Scientist: The target is an anti-sigma factor antagonist from a Poribacteria bacterium, and the binder is a nanobody.

Target sequence: MLSGNLVSEKGRAKLMQINIQTKHFTLLEIQGKVIGQDALILKTMLEEHIQGLETQDGTPTLIFDMADVQSMDSAGLGVLITASTQIRQNGGRTLLVNVNRGIKRMMIRTNLTSLFDFPKNLAEAITSSF

Starting nanobody: QVQLQESGGGLVQAGGSLRLSCTTSGFTSGIYSISWFRQAPGEEREFVGAIRVATGRTDYADSVKGRFTISRDNAKNTFYLQMNSLKTEDTAVYYCAAIGRVPGSMLEFRYYWGQGTQVTVSS

Backbone model:
Amino acid sequence: MLSGNLVSEKGRAKLMQINIQTKHFTLLEIQGKVIGQDALILKTMLEEHIQGLETQDGTPTLIFDMADVQSMDSAGLGVLITASTQIRQNGGRTLLVNVNRGIKRMMIRTNLTSLFDFPKNLAEAITSSF
Amino acid sequence: QVQLQESGGGLVQAGGSLRLSCTTSGFTSGIYSISWFRQAPGEEREFVGAIRVATGRTDYADSVKGRFTISRDNAKNTFYLQMNSLKTEDTAVYYCAAIGRVPGSMLEFRYYWGQGTQVTVSS
């Protein structure tokens, strides 16, 4: 890698000279209906994953990509709340991208928006947060 | 050895078209999305568009909607930015970026940038 940063003199290592800037983050793509038992399974998996982050350097970033979420009940919201609370206890941030208007309005009316950031899209969320 | 390499930049007249390529290698646990950004001299880097690799869903900045299109090749290791109806305001260095899964992890990802390719649109 390099990063050092590798410089091409063209033609020799022609293929490429790539400077890679990486930052480590947790990303979940949520799809369909986040209700009932599916929400419980997701909650357990997230709790275990977030506990693993507690031993890593830096502040954790958790991102939910919600582009394909059809519906979400109180159990599903509870998963998001629990994950955000746990991440914030470690100094981190929880971001929700591609939230549909119905879910966002519900979060506004239940005063949950302060637990999350709502970036315009995933690419901008990552670039503006890091 | 994750690698992203842009190519296809160059000089083109306003109203013309250009296709940029982003060749990927080393993403052994898969690519979640590919994004394009651009940066003009003295300005901050700006989002251009993105594709969610598994679904093909695309998203574009308002300034390029209807003129730019992201696609991928059949081999699935190269992504394209087709730029039509180019304007002098599109002059910038164009970067591709990838969200790639960390090998051995179900939920962890890293963000990778290419080196950029210059696009210059003359009047």

How does this design sit?

Colleague: All structures and outcomes here are computed predictions, with no experiment to confirm them. Numbering runs sequentially along each chain, without an antibody scheme.

The binder's CDR3 loop lies along a target strand, with Leu107 and Phe109 hydrogen bonding, backbone to backbone, to target Leu27 and Phe25. Binder Ile99, Tyr111 and the framework's Phe37 and Phe47 cover a target helix running from Leu122 to Thr127. In CDR1, Tyr32 hydrogen bonds to target Asp65, while CDR2's Arg52 and Arg57 form salt bridges with target Glu29 and Asp68.

Scientist: Call the best design so far the parent. What does p.Leu107Asp do to the binder?

Colleague: It brings a large predicted loss. Besides its backbone bond, Leu107 rests against target Thr26, Leu28 and His49, whereas the mutant has no reliable placement. Burying a carboxylate there probably costs too much, since it must shed its water.

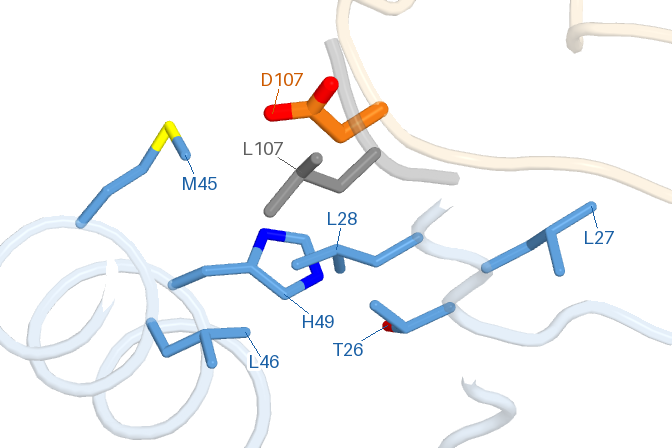
The p.Leu107Asp mutant overlaid on the parent's pose, with the old side chain gray, the new one orange, and target residues including Thr26, Leu28 and His49 blue. In every panel, a dashed line is a polar contact in that particular model; the discussion ignores those that don't recur across predictions.

Scientist: What about p.Leu107Ile with p.Tyr111Asn?

Colleague: That mutant scores far below the parent and cannot be placed with confidence. Isoleucine stays hydrophobic but branches closer to the backbone, while asparagine removes the ring that lies against target Ile126. Either CDR3 mutation could be responsible.

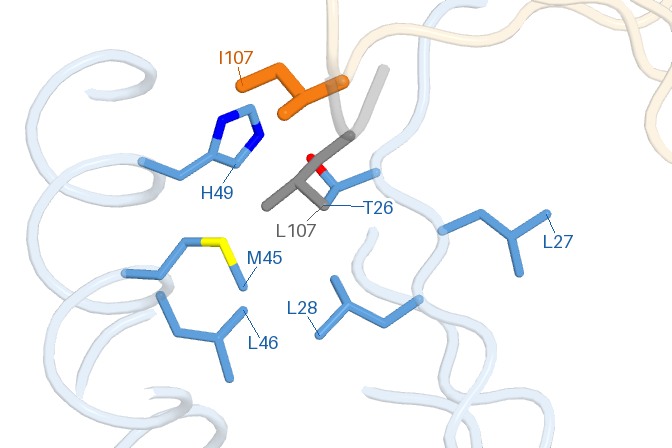
Mutation p.Leu107Ile on the parent's pose, near target Thr26, Leu27, Leu28 and His49.

Scientist: And p.Tyr32Phe, in CDR1?

Colleague: It is a predicted loss. Tyrosine touches target Leu27, Glu29 and Leu122 as well as bonding to Asp65. In a shifted pose, phenylalanine keeps target Leu27 and Leu122 and meets Met16 and Ile18, but the hydrogen bond is gone. Binder Arg52 replaces Ile99 against target Leu122, and binder Tyr111 reaches target Phe130. The hydroxyl seems to help position the ring.

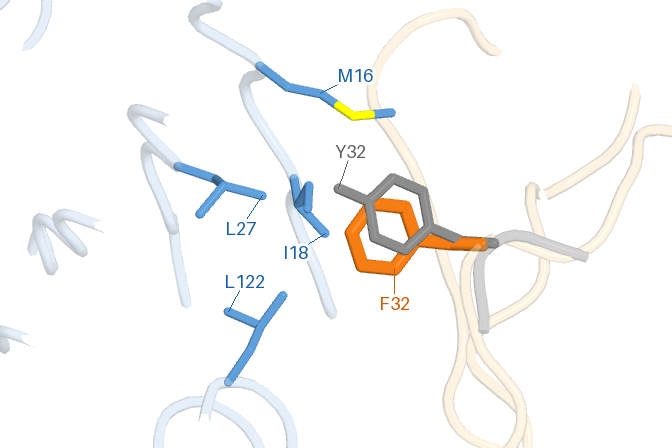
Mutation p.Tyr32Phe near target Met16, Ile18, Leu27 and Leu122, with the parent overlaid on the new pose.

Scientist: How does p.Tyr32Gly fare alongside p.Ser35Thr?

Colleague: The predicted loss is large, and no dependable pose emerges. Glycine removes both ring and hydroxyl and makes CDR1 more flexible. Binder Ser35 only grazes target Ala123, so glycine is the likelier cause, though the pair doesn't isolate it.

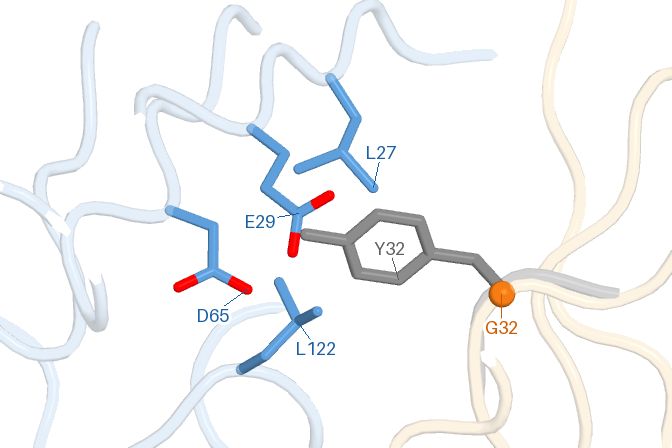
Mutation p.Tyr32Gly on the parent's pose, beside target Leu27, Glu29, Asp65 and Leu122.

Scientist: What happens with p.Ala54Arg, in CDR2?

Colleague: It gives a large predicted gain and becomes the parent. Alanine has no lasting contact with the target. With arginine, the pose adjusts and salt bridges form to target Glu29 and Asp68. Its long, positive side chain appears well suited to spanning these acids, one on a strand and one in a loop.

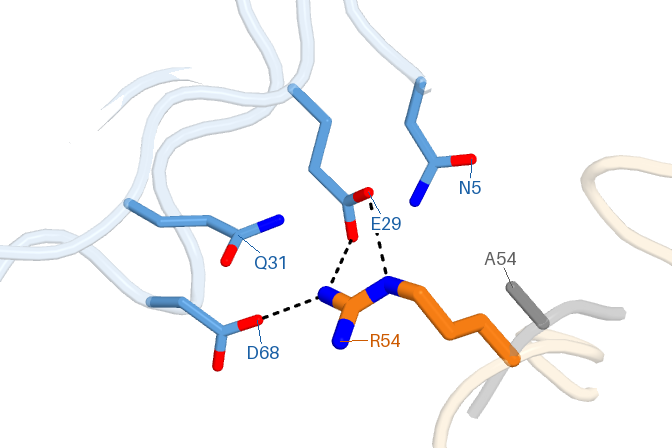
Mutation p.Ala54Arg with target Asn5, Glu29, Gln31 and Asp68.

Scientist: With Arg54 in place, what does p.Ser105Leu do?

Colleague: It scores below the parent. Neither residue at this CDR3 position steadily touches the target, but the pose moves and binder Tyr32 loses its packing against target Asp65. The effect may be indirect, through the loop's shape.

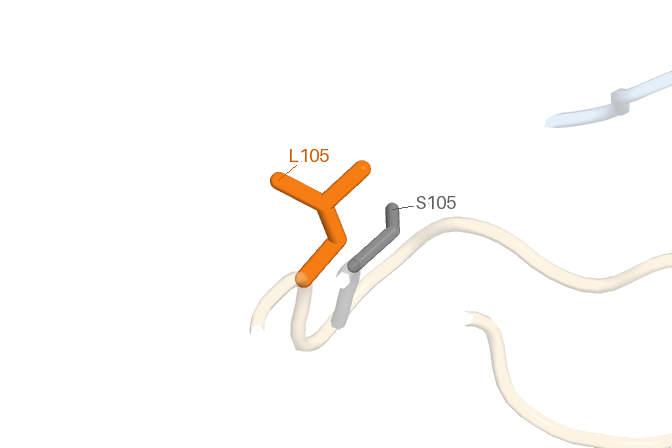
Mutation p.Ser105Leu, with no target residue near enough to draw.

Scientist: And p.Arg57Gly together with p.Met106Leu?

Colleague: Together they produce a large predicted loss. In this parent, Arg57 only brushes target Ala67 and Asn98, and CDR3's Met106 has no stable contact. Neither replacement engages the target, and the binder shifts. These contacts don't explain so large a drop.

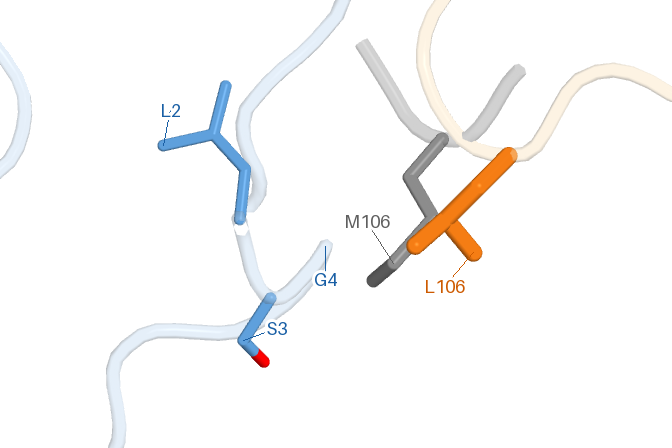
Mutation p.Met106Leu near target Leu2, Ser3 and Gly4, with the parent overlaid on the new pose.

Scientist: How about p.Arg54Thr?

Colleague: It falls far below the parent. Threonine is short and neutral, so it cannot reproduce the salt bridges to target Glu29 and Asp68, and the pose becomes uncertain. Taken with alanine, this suggests the position benefits from reach and positive charge.

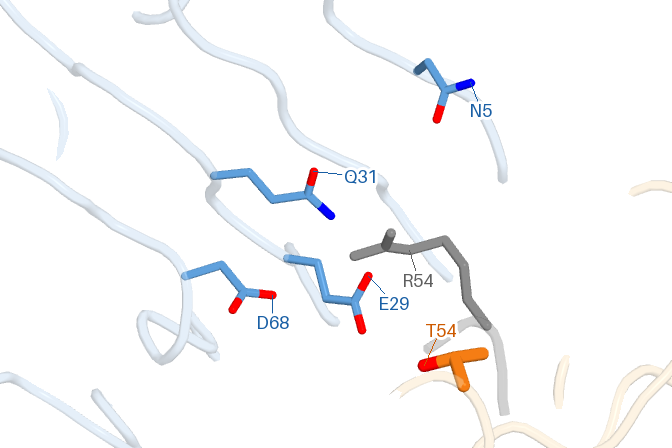
Mutation p.Arg54Thr with target Asn5, Glu29, Gln31 and Asp68.

Scientist: What does reversing a CDR3 charge with p.Glu108Lys do?

Colleague: The result is a predicted loss. Glutamate lies against target His49, on a helix, while lysine only skims target Gln17 and Asn19 in an altered pose. Binder Arg57 gains packing against target Ala67, apparently too little to compensate.

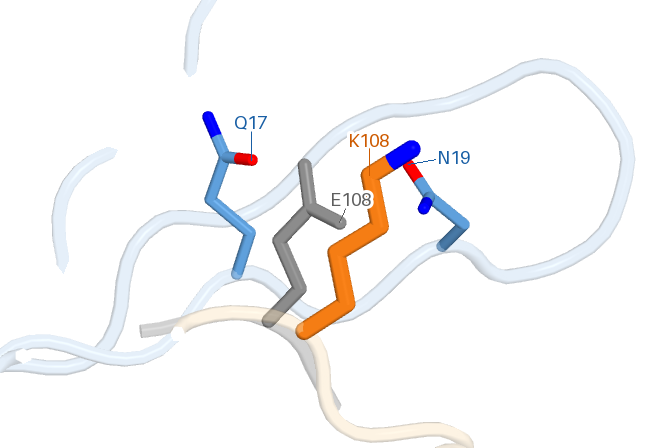
Mutation p.Glu108Lys near target Gln17 and Asn19, with the parent overlaid on the new pose.

Scientist: And p.Tyr32Ile with p.Tyr112Asp?

Colleague: This pair scores far below the parent, without a trustworthy pose. Isoleucine cannot make Tyr32's hydrogen bond to target Asp65, and aspartate puts a charge where CDR3's Tyr112 meets hydrophobic target Ile20. Both could plausibly hurt, but their shares are unknown.

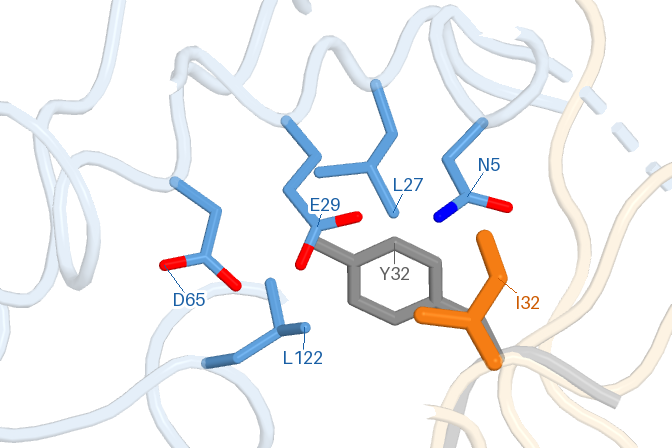
Mutation p.Tyr32Ile on the parent's pose, near target Leu27, Glu29, Asp65 and Leu122.

Scientist: What comes of p.Val102Lys, in CDR3?

Colleague: A large predicted loss. Neither valine nor lysine holds a target contact, yet the binder moves, losing packing between its Tyr32 and target Asp65 and between its Leu107 and target Thr26. Valine may support the loop's conformation, though the contacts don't establish that.

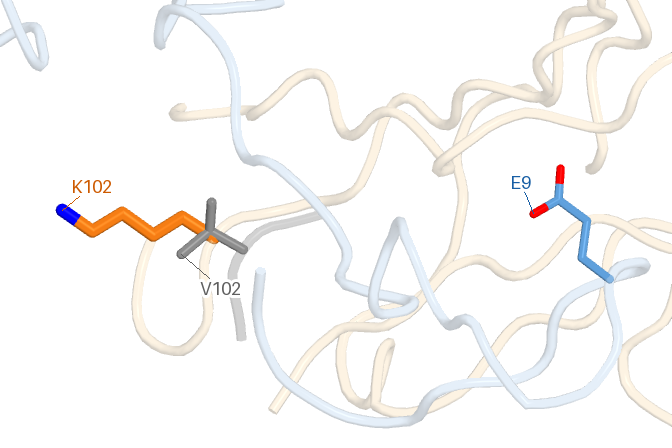
Mutation p.Val102Lys with target Glu9.

Scientist: How does p.Tyr111Phe compare?

Colleague: It scores above the parent and is carried forward with Arg54. Both rings sit against Ile126 and Thr127 on the target helix, and the mutant adds a backbone hydrogen bond to target Thr22. Dropping the hydroxyl may let the ring settle better on this largely nonpolar patch.

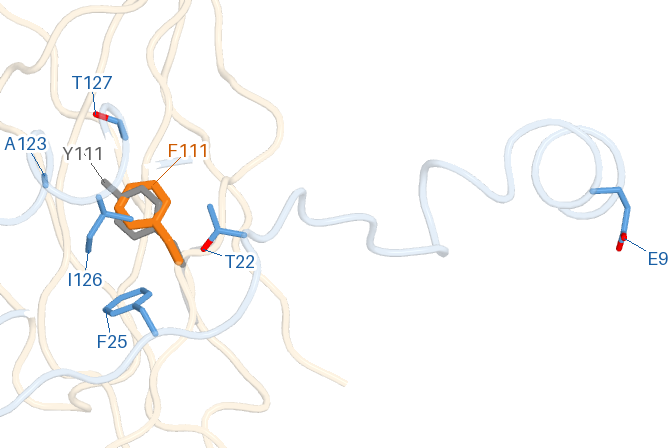
Mutation p.Tyr111Phe near target Thr22, Phe25, Ile126 and Thr127.

Scientist: What about p.Arg57Tyr combined with p.Leu107Asp?

Colleague: The combination is a large predicted loss, with no reliable pose. Tyrosine lacks the charge for the salt bridge that Arg57 makes to target Asp65 in this parent, and aspartate replaces the leucine lying against target Thr26 and His49. Since p.Leu107Asp alone does poorly in the starting design, it may be sufficient here.

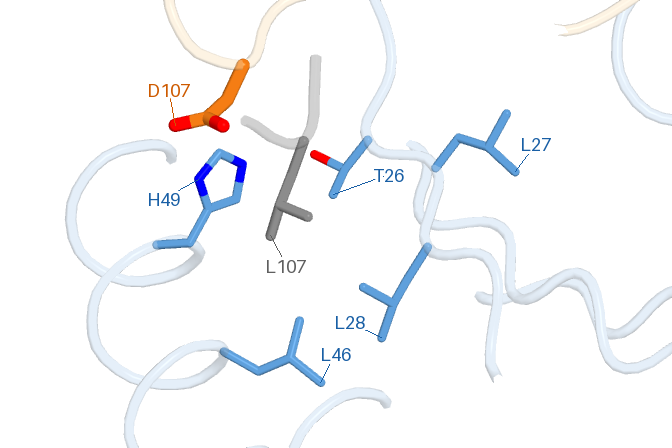
Mutation p.Leu107Asp on the parent's pose, near target Thr26, Leu27, Leu28 and His49.

Scientist: And p.Glu108Arg?

Colleague: That one scores below the parent, where Glu108 hydrogen bonds to target His24, Thr26 and His49. Arginine keeps only target His24. As with lysine, a long positive side chain seems a poor match for a polar cluster that can donate hydrogen bonds to a carboxylate.

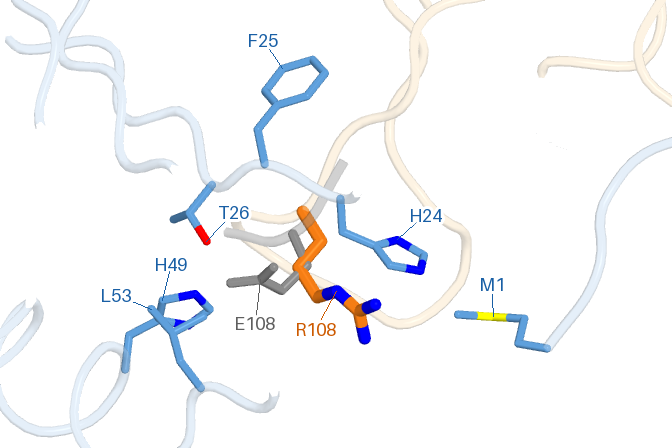
Mutation p.Glu108Arg near target His24, Thr26 and His49.

Scientist: What do p.Thr55Asn and p.Arg110Asp do together?

Colleague: They yield a predicted gain, and both join the parent. In CDR2, threonine and asparagine alike only graze target Asp68. In CDR3, Arg110 rests against target His24, whereas aspartate hydrogen bonds to it. Binder Tyr32 meanwhile loses packing against target Asp65. The new bond is a plausible explanation, but neither mutation appears alone, so the credit stays with the pair.

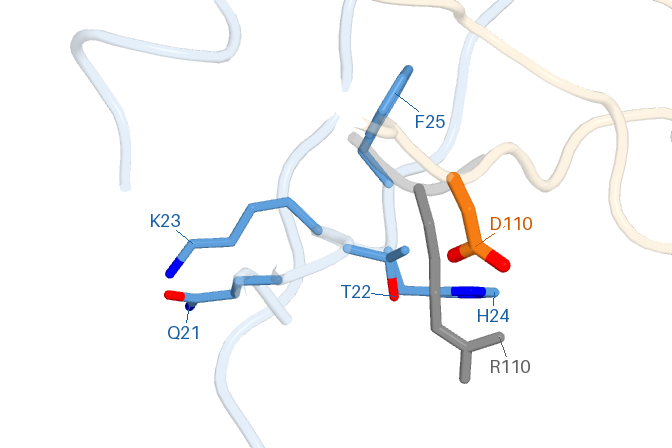
Mutation p.Arg110Asp near target Thr22, Lys23, His24 and Phe25.

Scientist: How about p.Arg57Phe with p.Leu107Gln?

Colleague: The mutant lands far below the parent. Neither new residue keeps a steady contact, so the salt bridge to target Asp68 goes, along with the leucine's packing and its backbone bond to target Leu27. In the shifted pose, binder Glu108 also lets go of target Thr26 and His49, although binder Arg52 gains a salt bridge to target Asp65. The two mutations' effects cannot be separated.

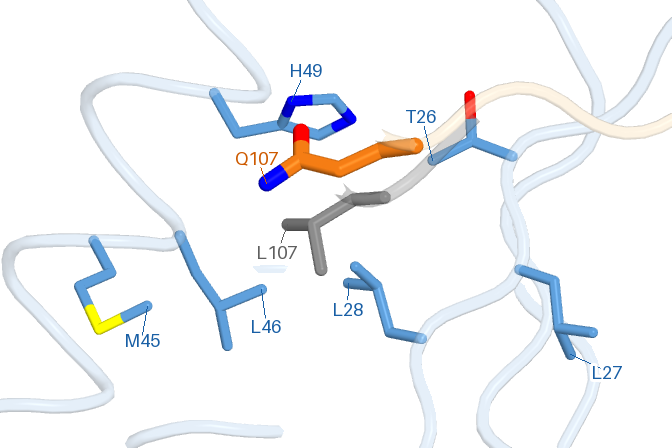
Mutation p.Leu107Gln near target Thr26, Leu27, Leu28 and His49.

Scientist: And p.Tyr32Leu with p.Phe109Val?

Colleague: They cause a large predicted loss and leave the pose unresolved. Both original rings touch target Leu27, and binder Phe109 also covers target Phe25. Smaller aliphatic side chains probably fill this space poorly, and leucine cannot replace the bond to target Asp65, but either mutation might dominate.

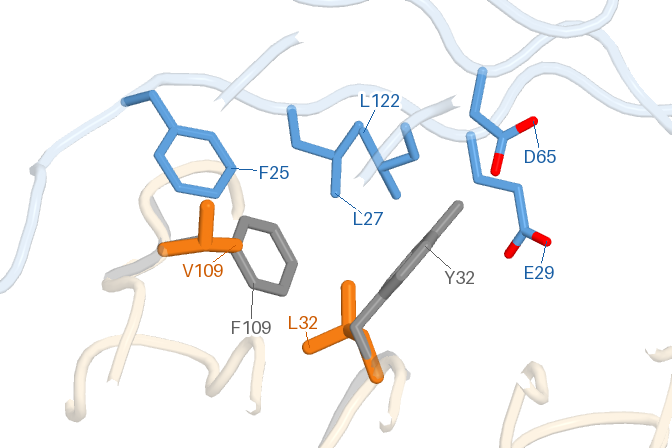
Mutations p.Phe109Val and p.Tyr32Leu on the parent's pose, with target Phe25, Leu27, Glu29, Asp65 and Leu122.

Scientist: Which design ranks highest overall?

Colleague: The one carrying p.Ala54Arg, p.Thr55Asn, p.Arg110Asp and p.Tyr111Phe. It scores far above the start, and its interface is confidently predicted. Here the backbone of binder Phe111 pairs with that of target Lys23, and the framework's Trp113 rests against target Thr127.

Its sequence: QVQLQESGGGLVQAGGSLRLSCTTSGFTSGIYSISWFRQAPGEEREFVGAIRVRNGRTDYADSVKGRFTISRDNAKNTFYLQMNSLKTEDTAVYYCAAIGRVPGSMLEFDFYWGQGTQVTVSS

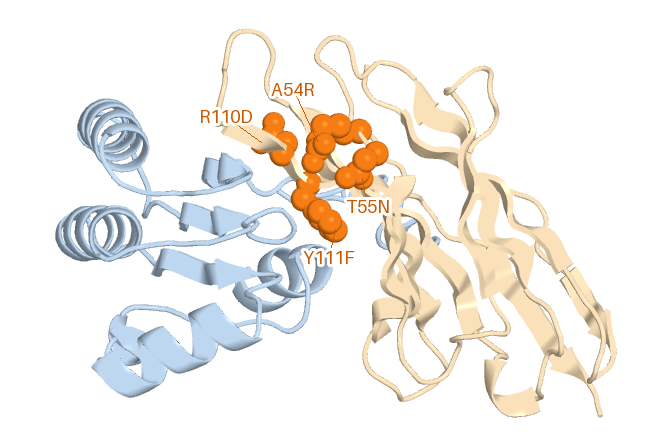
The whole final complex, with the target pale blue, the binder pale orange and side chains that differ from the start as orange spheres.

Scientist: So what does this target want from a binder?

Colleague: The predictions favor a CDR3 that pairs with the target strand at Phe25 and Leu27, presenting leucine at binder position 107 and phenylalanine at 109. They prefer glutamate at 108, facing target His24, Thr26 and His49, and phenylalanine over tyrosine at 111, which joins binder Phe37, Phe47 and Ile99 against the target helix. Binder Asp110 with Asn55 is favored as a pair.

At the target's acidic patch of Glu29, Asp65 and Asp68, they favor arginine at binder position 54, flanked by Arg52 and Arg57, and a tyrosine at 32 to supply both ring and hydroxyl. The case for binder Arg57 and Phe109 rests on contacts and paired mutations, and that for Arg52, Ile99 and the framework rings on contacts alone.

In the binder, the predictions argue against aspartate at 107, positive charge at 108, a short neutral residue at 54 and replacing Tyr32. They also disfavor lysine at 102 and leucine at 105, so even loop positions with no steady target contact need care.